# Mutations in a helical minibinder against a Vibrio DUF4402 protein

The binder covered a surface of strands, loops and a short helical stretch on a DUF4402 domain-containing protein from Vibrio. This surface was largely polar, with many threonines, several acidic residues and a few hydrophobic side chains. The 94-residue minibinder met it with two helices.

Target sequence: MKMKSMKKLALISLAAIAPGVMAASDTFTSSIVVLEPVSISKTADLDFGSIFTDATTNVTVATTDAGAAAFTINGQTGSVVDVTVDSTALMADGSGNDIAVNSITVDNATPTLTGGTATVKIGGVADIASETTLVAGNYNGTVNITVAYQ

Starting binder sequence: QQQKRKLSARERRELVRLVQQFQAIINGMRQQIINLKRSIKKLMQQMKKNKNQSQKKRKQQQQQLQQMRQQLQQQKRQVRQAEAQYQELAQQLQ

In silico complex, binder last:
């Protein structure tokens, strides 16, 4: 019961506490996506040209017309971006007169950045037919555009 | 704190979503202005066509036209205010 009994008890105690008897393990994945920043720059404004004060018909600029707005988009090669453009605008002369723009459209709202770049063209309709009196002057308005990765 | 910190990709997507929602509201307000301009033009054409007309009817149409013009100016002010708020929000995407 002297040294033999103490060694048996110590051995049993170590065996009873032995690590790994009841263990469970699994894994999980960590991940991150790193992209080139998206940027956009204007290369042309939307230009409806000139009209006379007796005009009664709308002016349409198609996305393929010379008056179309244009933007260059840069970002991650091969990624798709969403292009969001205002569907309407008001062009103001600064004297209380305005002309509405409607049907503002982009030629490709989901371009792929082939080679890290894409170009989009934007058209619209100047709503002349709704005006009762056209006042001569220069009319300007802002159309907002945003770009984001899908 | 004055420093503009860089947005994370998640924060940027959330801001784009908010900007797009604000764009939809402003586009709706602009469409109301377009519709009101059309209504004003239609009323003016009716008034021109009915020039013989009772005195009472002409006064009613003139009052309606004046109300619609006042409403148009109010809607234009509201759109300009919303556009200013939109521009502040959209600048965070810069």
């Amino acid at each position: 019961m002297k040294m033999k009994s103490m060694k048996k008890l110590a051995l049993i105690s170590l065996a009873a506490i032995a690590p790994g008897v009841m263990a469970a393990s699994d894994t999980f994945t960590s991940s991150i996506v790193v992209l080139e920043p998206v940027s956009i720059s204007k290369t042309a404004d939307l230009d409806f040209g000139s009209i006379f004060t007796d005009a009664t018909t709308n002016v349409t600029v198609a996305t393929t017309d010379a008056g179309a707005a244009a933007f260059t988009i840069n970002g991650q090669t091969g990624s798709v971006v969403d292009v969001t453009v205002d569907s309407t605008a008001l062009m103001a002369d600064g004297s209380g007169n305005d002309i509405a723009v409607n049907s503002i459209t982009v030629d490709n709202a989901t371009p792929t950045l082939t080679g890290g770049t894409a170009t989009v063209k934007i058209g619209g309709v100047a709503d002349i037919a709704s005006e009762t009196t056209l006042v001569a002057g220069n009319y300007n308005g802002t159309v907002n555009i945003t770009v984001a990765y899908q | 704190q004055q420093q503009k910190r860089k947005l994370s990709a998640r924060e940027r997507r959330e801001l784009v979503r908010l900007v797009q929602q604000f764009q939809a509201i402003i586009n709706g307000m602009r469409q109301q202005i377009i519709n009101l301009k059309r209504s004003i033009k239609k009323l003016m054409q009716q008034m021109k066509k009915n020039k013989n007309q009772s005195q009472k009817k002409r006064k009613q149409q003139q009052q309606q036209l004046q109300q619609m013009r006042q409403q148009l100016q109010q809607q234009k002010r509201q759109v300009r205010q919303a556009e200013a708020q939109y521009q502040e929000l959209a600048q965070q995407l810069q």

All structures and binding effects described here were computed, not measured. Every trial mutated the current lead, the best design up to that point, and was compared with it.

## 1. Position 27

Asparagine 27 to aspartate altered a helix 1 residue that hydrogen-bonded to target Ser87 and Thr88. The mutation was predicted to be neutral and was not kept. Aspartate preserved those bonds, which may have offset placing its negative charge near target Asp86.

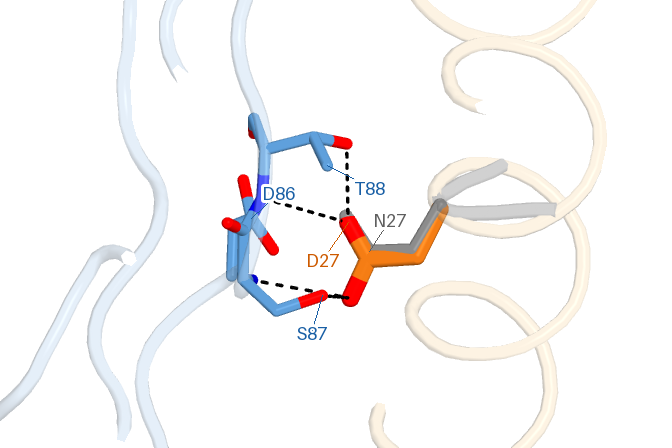
Asparagine 27 to aspartate near target Asp86, Ser87 and Thr88, with the old side chain gray, the new one orange and target residues blue. Dashes in these pictures mark polar contacts in a single prediction; the description keeps to bonds found in a majority of the models.

## 2. Position 86

In helix 2, tyrosine 86 to leucine replaced a ring packed against target Asn144. Predicted binding was essentially unchanged, and tyrosine stayed. Leucine also rested on Asn144, suggesting that this contact did not require an aromatic ring.

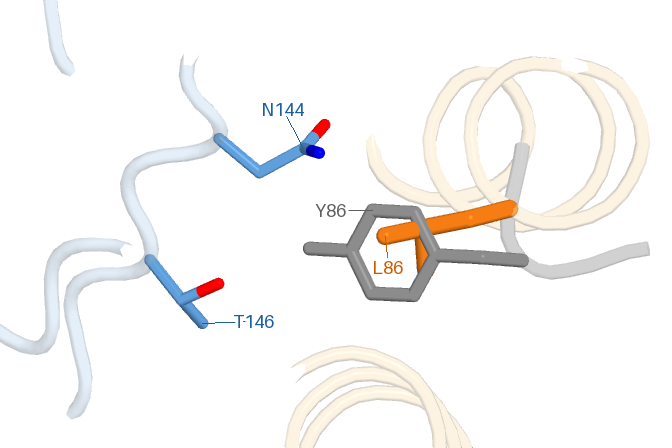
Tyrosine 86 to leucine beside target Asn144 and Thr146.

## 3. Positions 23, 30, 37 and 93

This trial combined glutamine 23 to glutamate, arginine 30 to glutamate, lysine 37 to arginine and leucine 93 to alanine. On the target, the glutamine had hydrogen-bonded to Asp86, the arginine had formed a salt bridge with Asp86, the lysine had paired with Asp98 and Glu131, and the leucine had grazed Thr146.

The variant was expected to be a much weaker binder and was discarded. It could not be placed reliably on the target. Repulsion between Asp86 and the new glutamates was plausible, but no single mutation could be blamed.

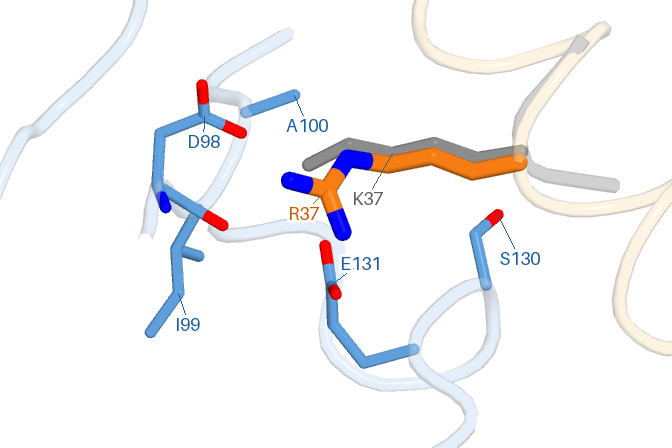
Lysine 37 to arginine, overlaid on the lead's pose, near target Asp98, Ser130 and Glu131.

## 4. Positions 4, 16, 79 and 86

Lysine 4 to glutamine, valine 16 to isoleucine, valine 79 to alanine and tyrosine 86 to histidine were made together. The lysine had no lasting contact, the valines brushed target Ala148 and Leu90 respectively, and the tyrosine lay against target Asn144.

The set gave a predicted loss and was dropped. Histidine still packed against Asn144, while the light contacts at 16 and 79 disappeared. These small differences did not identify a cause.

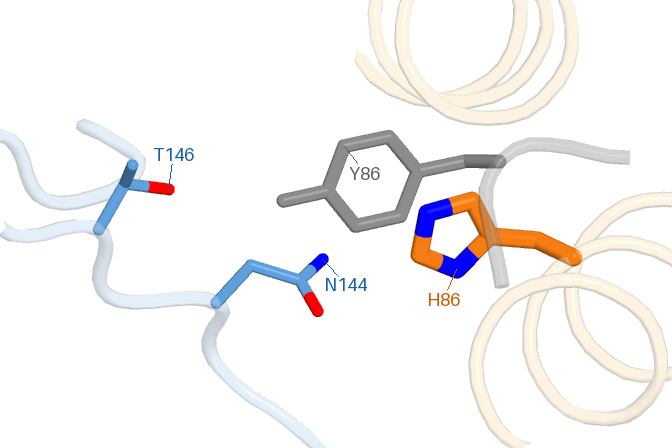
Tyrosine 86 to histidine beside target Asn144 and Thr146.

## 5. Position 76

Lysine 76 to tyrosine changed a helix 2 residue that packed against target Asp98 and formed a salt bridge with it. A large predicted loss followed, so lysine stayed. No dependable model of the complex emerged, possibly because uncharged tyrosine could not replace the ion pair.

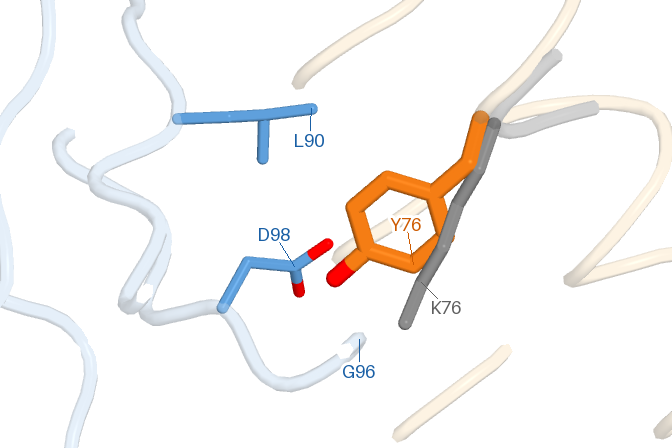
Lysine 76 to tyrosine, overlaid on the lead's pose, near target Leu90, Gly96 and Asp98.

## 6. Position 87

Glutamine 87 to glutamate put a charge on a helix 2 residue hydrogen-bonded to target Asn144. The change was predicted to be neutral and was not adopted. Glutamate made no persistent contact, so the original bond probably contributed little.

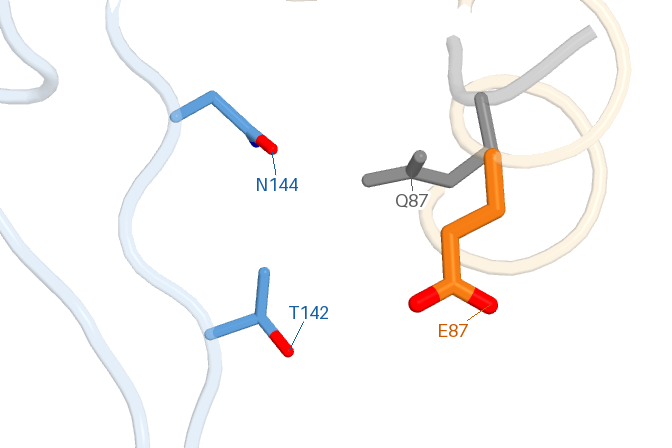
Glutamine 87 to glutamate near target Thr142 and Asn144.

## 7. Position 20

In helix 1, glutamine 20 to leucine replaced a hydrogen-bonding partner of target Thr84. This design was expected to be a stronger binder and became the current lead. Leucine packed against target Thr84 and Thr146, and binder Gln23 gained contacts with target Asn144 and Thr146. Threonines carry methyl groups as well as hydroxyls, which probably made this patch suitable for a hydrophobic side chain.

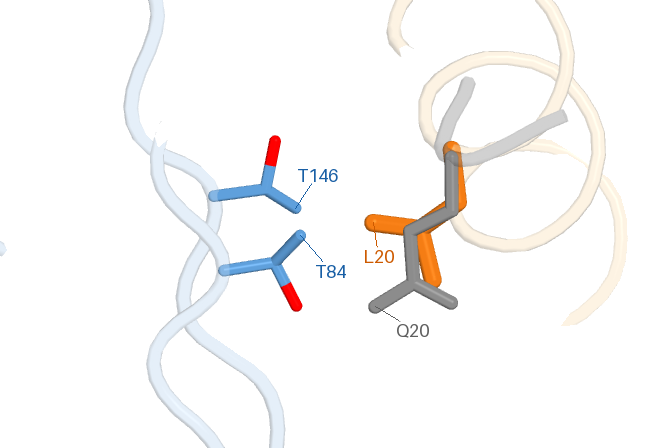
Glutamine 20 to leucine beside target Thr84 and Thr146.

## 8. Position 37

Lysine 37 to arginine was next tested alone. This helix 1 lysine formed salt bridges with target Asp98 and Glu131 and a hydrogen bond to the Asp98 backbone.

The mutation was predicted to be strongly deleterious and was rejected. Arginine kept the salt bridges but lost the backbone bond, and binder Arg38 and Lys41 lost hydrogen bonds to target Ser130 and Glu131, respectively. The broad guanidinium group may have fitted poorly where lysine's compact amine had sat.

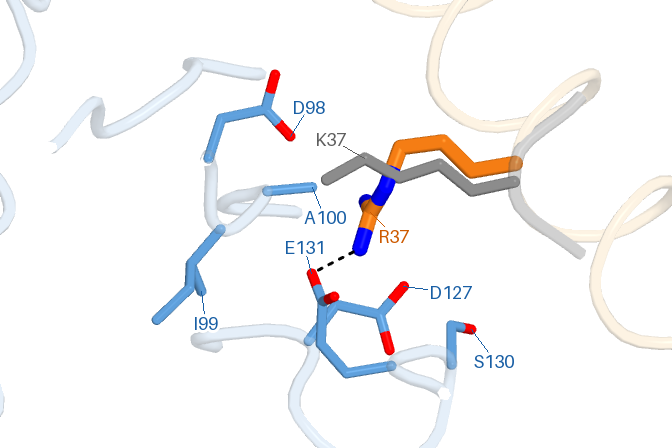
Lysine 37 to arginine near target Asp98, Asp127, Ser130 and Glu131.

## 9. Position 76

Lysine 76 to tyrosine was repeated on the Leu20 lead, where the lysine still paired with target Asp98. The predicted loss was again large, and lysine was retained. Tyrosine packed against Asp98 without a salt bridge, suggesting that contact alone could not substitute for charge.

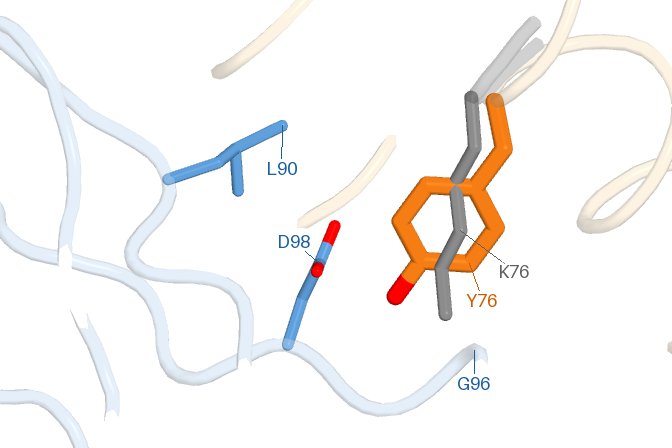
Lysine 76 to tyrosine near target Leu90, Gly96 and Asp98.

## 10. Positions 44, 45, 75 and 83

Methionine 44 to valine and glutamine 45 to aspartate in helix 1 accompanied glutamine 75 to methionine and glutamate 83 to glutamine in helix 2. Only the methionine had a steady contact, against target Thr132.

The combination was predicted to be beneficial and became the current lead. Val44 kept the Thr132 contact, Gln83 hydrogen-bonded to target Asn144, and Asp45 and Met75 had no stable partners. The new bond and the removal of a negative charge near an acidic surface may have helped, but the mutations were not tested separately.

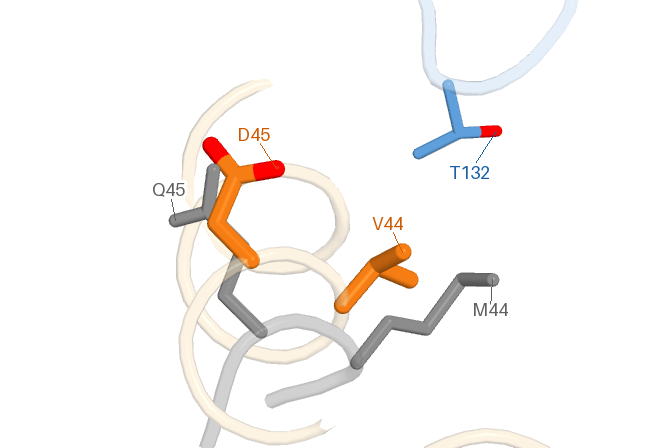
Methionine 44 to valine and glutamine 45 to aspartate, shown with target Thr132.

## 11. Position 37

Lysine 37 to arginine was tried on the new lead, whose lysine still engaged target Asp98 and Glu131. The variant was expected to be a weaker binder and was set aside. Arginine held both salt bridges and added packing against target Ser130, but again lacked the Asp98 backbone bond. Geometry appeared to matter alongside charge.

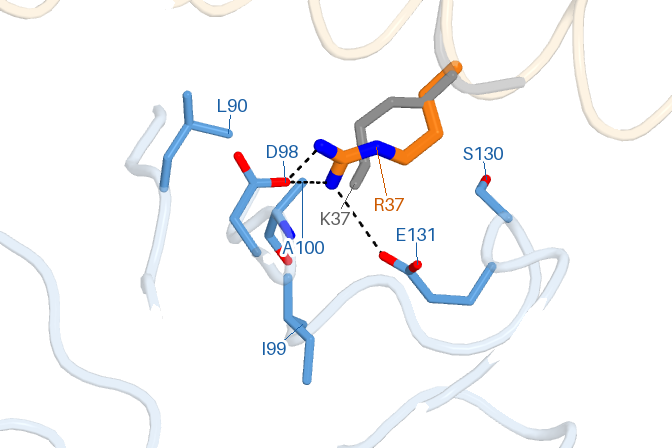
Lysine 37 to arginine near target Asp98, Ser130 and Glu131.

## 12. Position 23

Glutamine 23 to glutamate altered a helix 1 residue that now hydrogen-bonded to target Asp86 and Thr146 and to the backbone of Thr84 and Asn144. It also packed against Asn144.

A large predicted loss ruled the mutation out. Glutamate lost these bonds and only skimmed Asn144. Its negative charge was probably unfavorable near Asp86 and the backbone carbonyls.

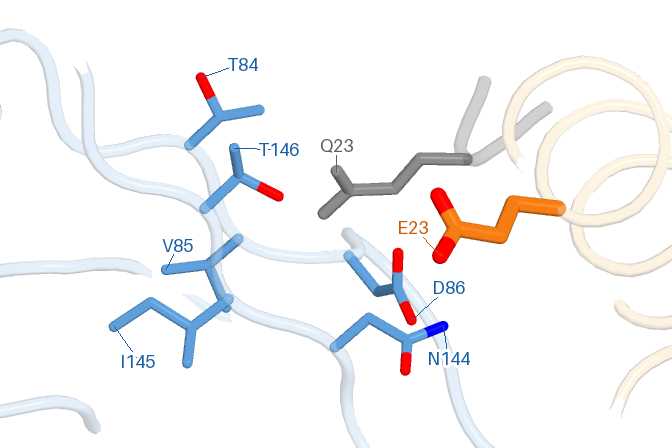
Glutamine 23 to glutamate among target Thr84, Asp86, Asn144 and Thr146.

## 13. Position 23

Glutamine 23 to leucine put a nonpolar side chain into the same hydrogen-bond network. Predicted binding stayed about level, and glutamine was kept. Leucine retained only the packing against target Asn144. The hydrogen bonds thus seemed replaceable, pointing to charge as the likelier problem with glutamate.

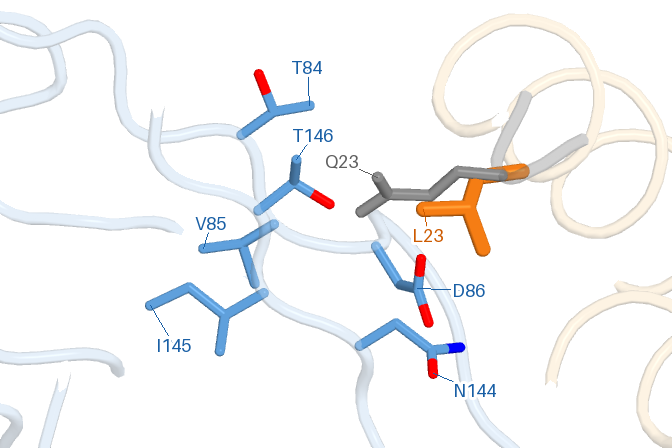
Glutamine 23 to leucine among target Thr84, Asp86, Asn144 and Thr146.

## 14. Position 86

Tyrosine 86 to asparagine shortened a residue that packed against target Asn144 and by now hydrogen-bonded to target Thr146. This was predicted to be deleterious, so tyrosine remained. Asparagine held neither contact, and binder Gln23 lost several hydrogen bonds. Since leucine had been tolerated earlier, the position probably needed nonpolar bulk against Asn144.

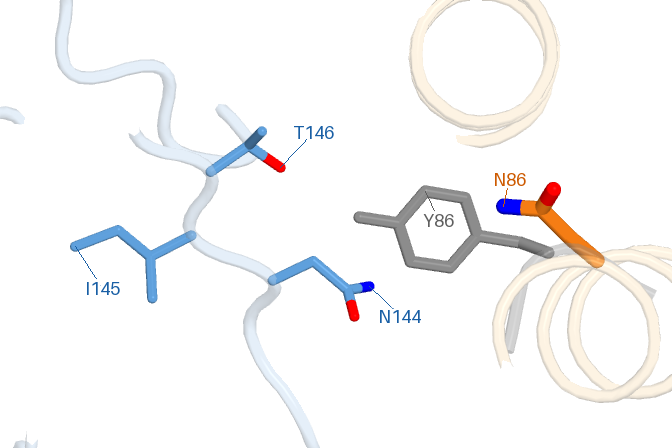
Tyrosine 86 to asparagine near target Asn144, Ile145 and Thr146.

## 15. Position 80

Arginine 80 to tyrosine changed a helix 2 residue with no consistent target contact. The result was a predicted gain, and the variant became the current lead. Tyrosine hydrogen-bonded to target Asp98, while binder Lys76 gained a bond to the backbone of target Gly96. The rigid ring may have held its hydroxyl toward Asp98, adding a partner while leaving the lysine salt bridges intact.

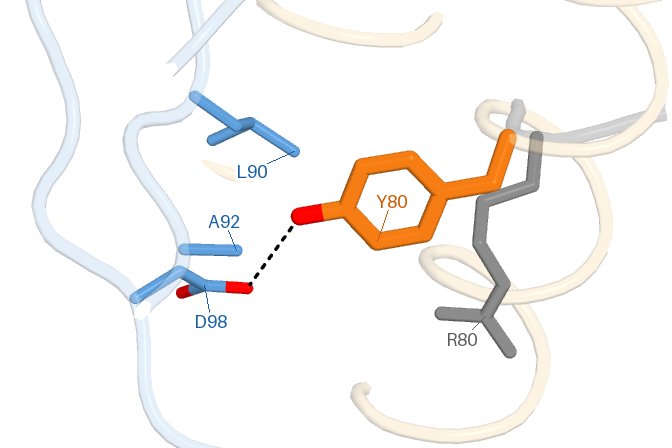
Arginine 80 to tyrosine near target Leu90, Ala92 and Asp98.

## 16. Positions 19, 23, 26 and 31

Helix 1 received valine 19 to threonine, glutamine 23 to serine, isoleucine 26 to tryptophan and glutamine 31 to lysine. Gln23 held its hydrogen-bond network, while the others lightly touched target Thr146, Asn144 and Thr88, respectively.

The variant was expected to be a weaker binder and was not kept. On the target, the new threonine packed against Asn144, the lysine against Thr88, and the tryptophan against Asp86 and Asn144. Serine and tryptophan hydrogen-bonded to Asp86, but binder Arg30, Gln83 and Tyr86 lost hydrogen bonds. Tryptophan may have crowded the interface, although its effect was not isolated.

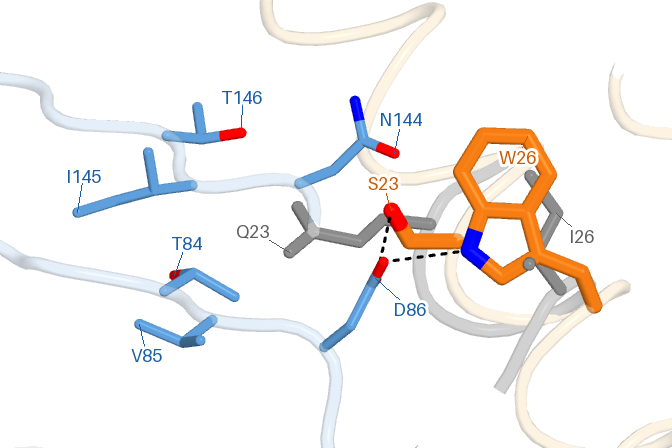
Glutamine 23 to serine and isoleucine 26 to tryptophan near target Thr84, Asp86, Asn144 and Thr146.

## 17. Position 76

Lysine 76 to arginine exchanged the residue paired with target Asp98 and hydrogen-bonded to the backbone of target Gly96. The swap was predicted to be neutral, and the lead stood. Arginine kept both interactions and added packing against Gly96, suggesting that either positive side chain suited this site.

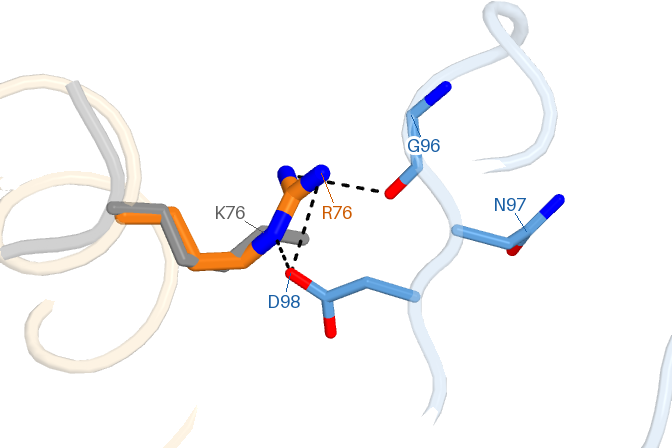
Lysine 76 to arginine beside target Gly96, Asn97 and Asp98.

## The final design and what the target favored

The best design came from trial 15. It carried Leu20, Val44, Asp45, Met75, Tyr80 and Gln83, had a confidently modelled interface, and was expected to be a much stronger binder than the starting design.

Final binder sequence: QQQKRKLSARERRELVRLVLQFQAIINGMRQQIINLKRSIKKLVDQMKKNKNQSQKKRKQQQQQLQQMRQQLQQMKRQVYQAQAQYQELAQQLQ

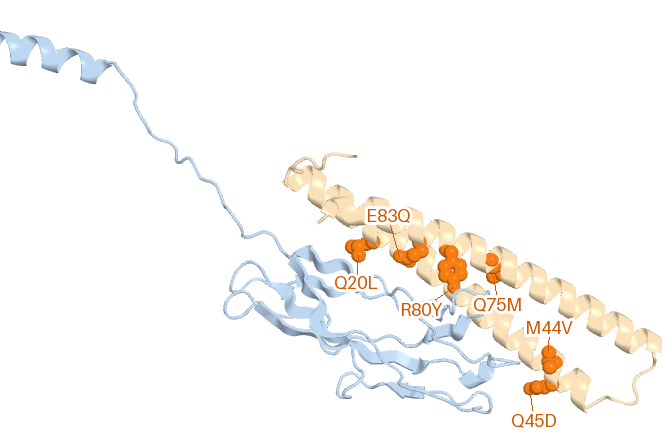
The final complex, with the target pale blue, the binder pale orange and side chains that differ from the start as orange spheres.

The predictions favored positive charge facing target Asp98 and Glu131: lysine specifically at binder position 37, and lysine or arginine at 76. Tyrosine at 80 gave Asp98 a further partner. Binder Arg30 paired with target Asp86, and binder Ile33 and Ile34 covered target Leu90 and Ala100, although none of these three was mutated alone.

Along the threonine-rich strands, the predictions favored leucine at binder position 20, uncharged glutamine or leucine at 23, and tyrosine or leucine at 86 against target Asn144. Glutamine at 83 also reached Asn144, but was favored only as part of a group. Position 27 accepted asparagine or aspartate for hydrogen bonding to target Ser87 and Thr88.

The predictions argued against glutamate at 23, arginine at 37, uncharged tyrosine at 76 and a short polar asparagine at 86.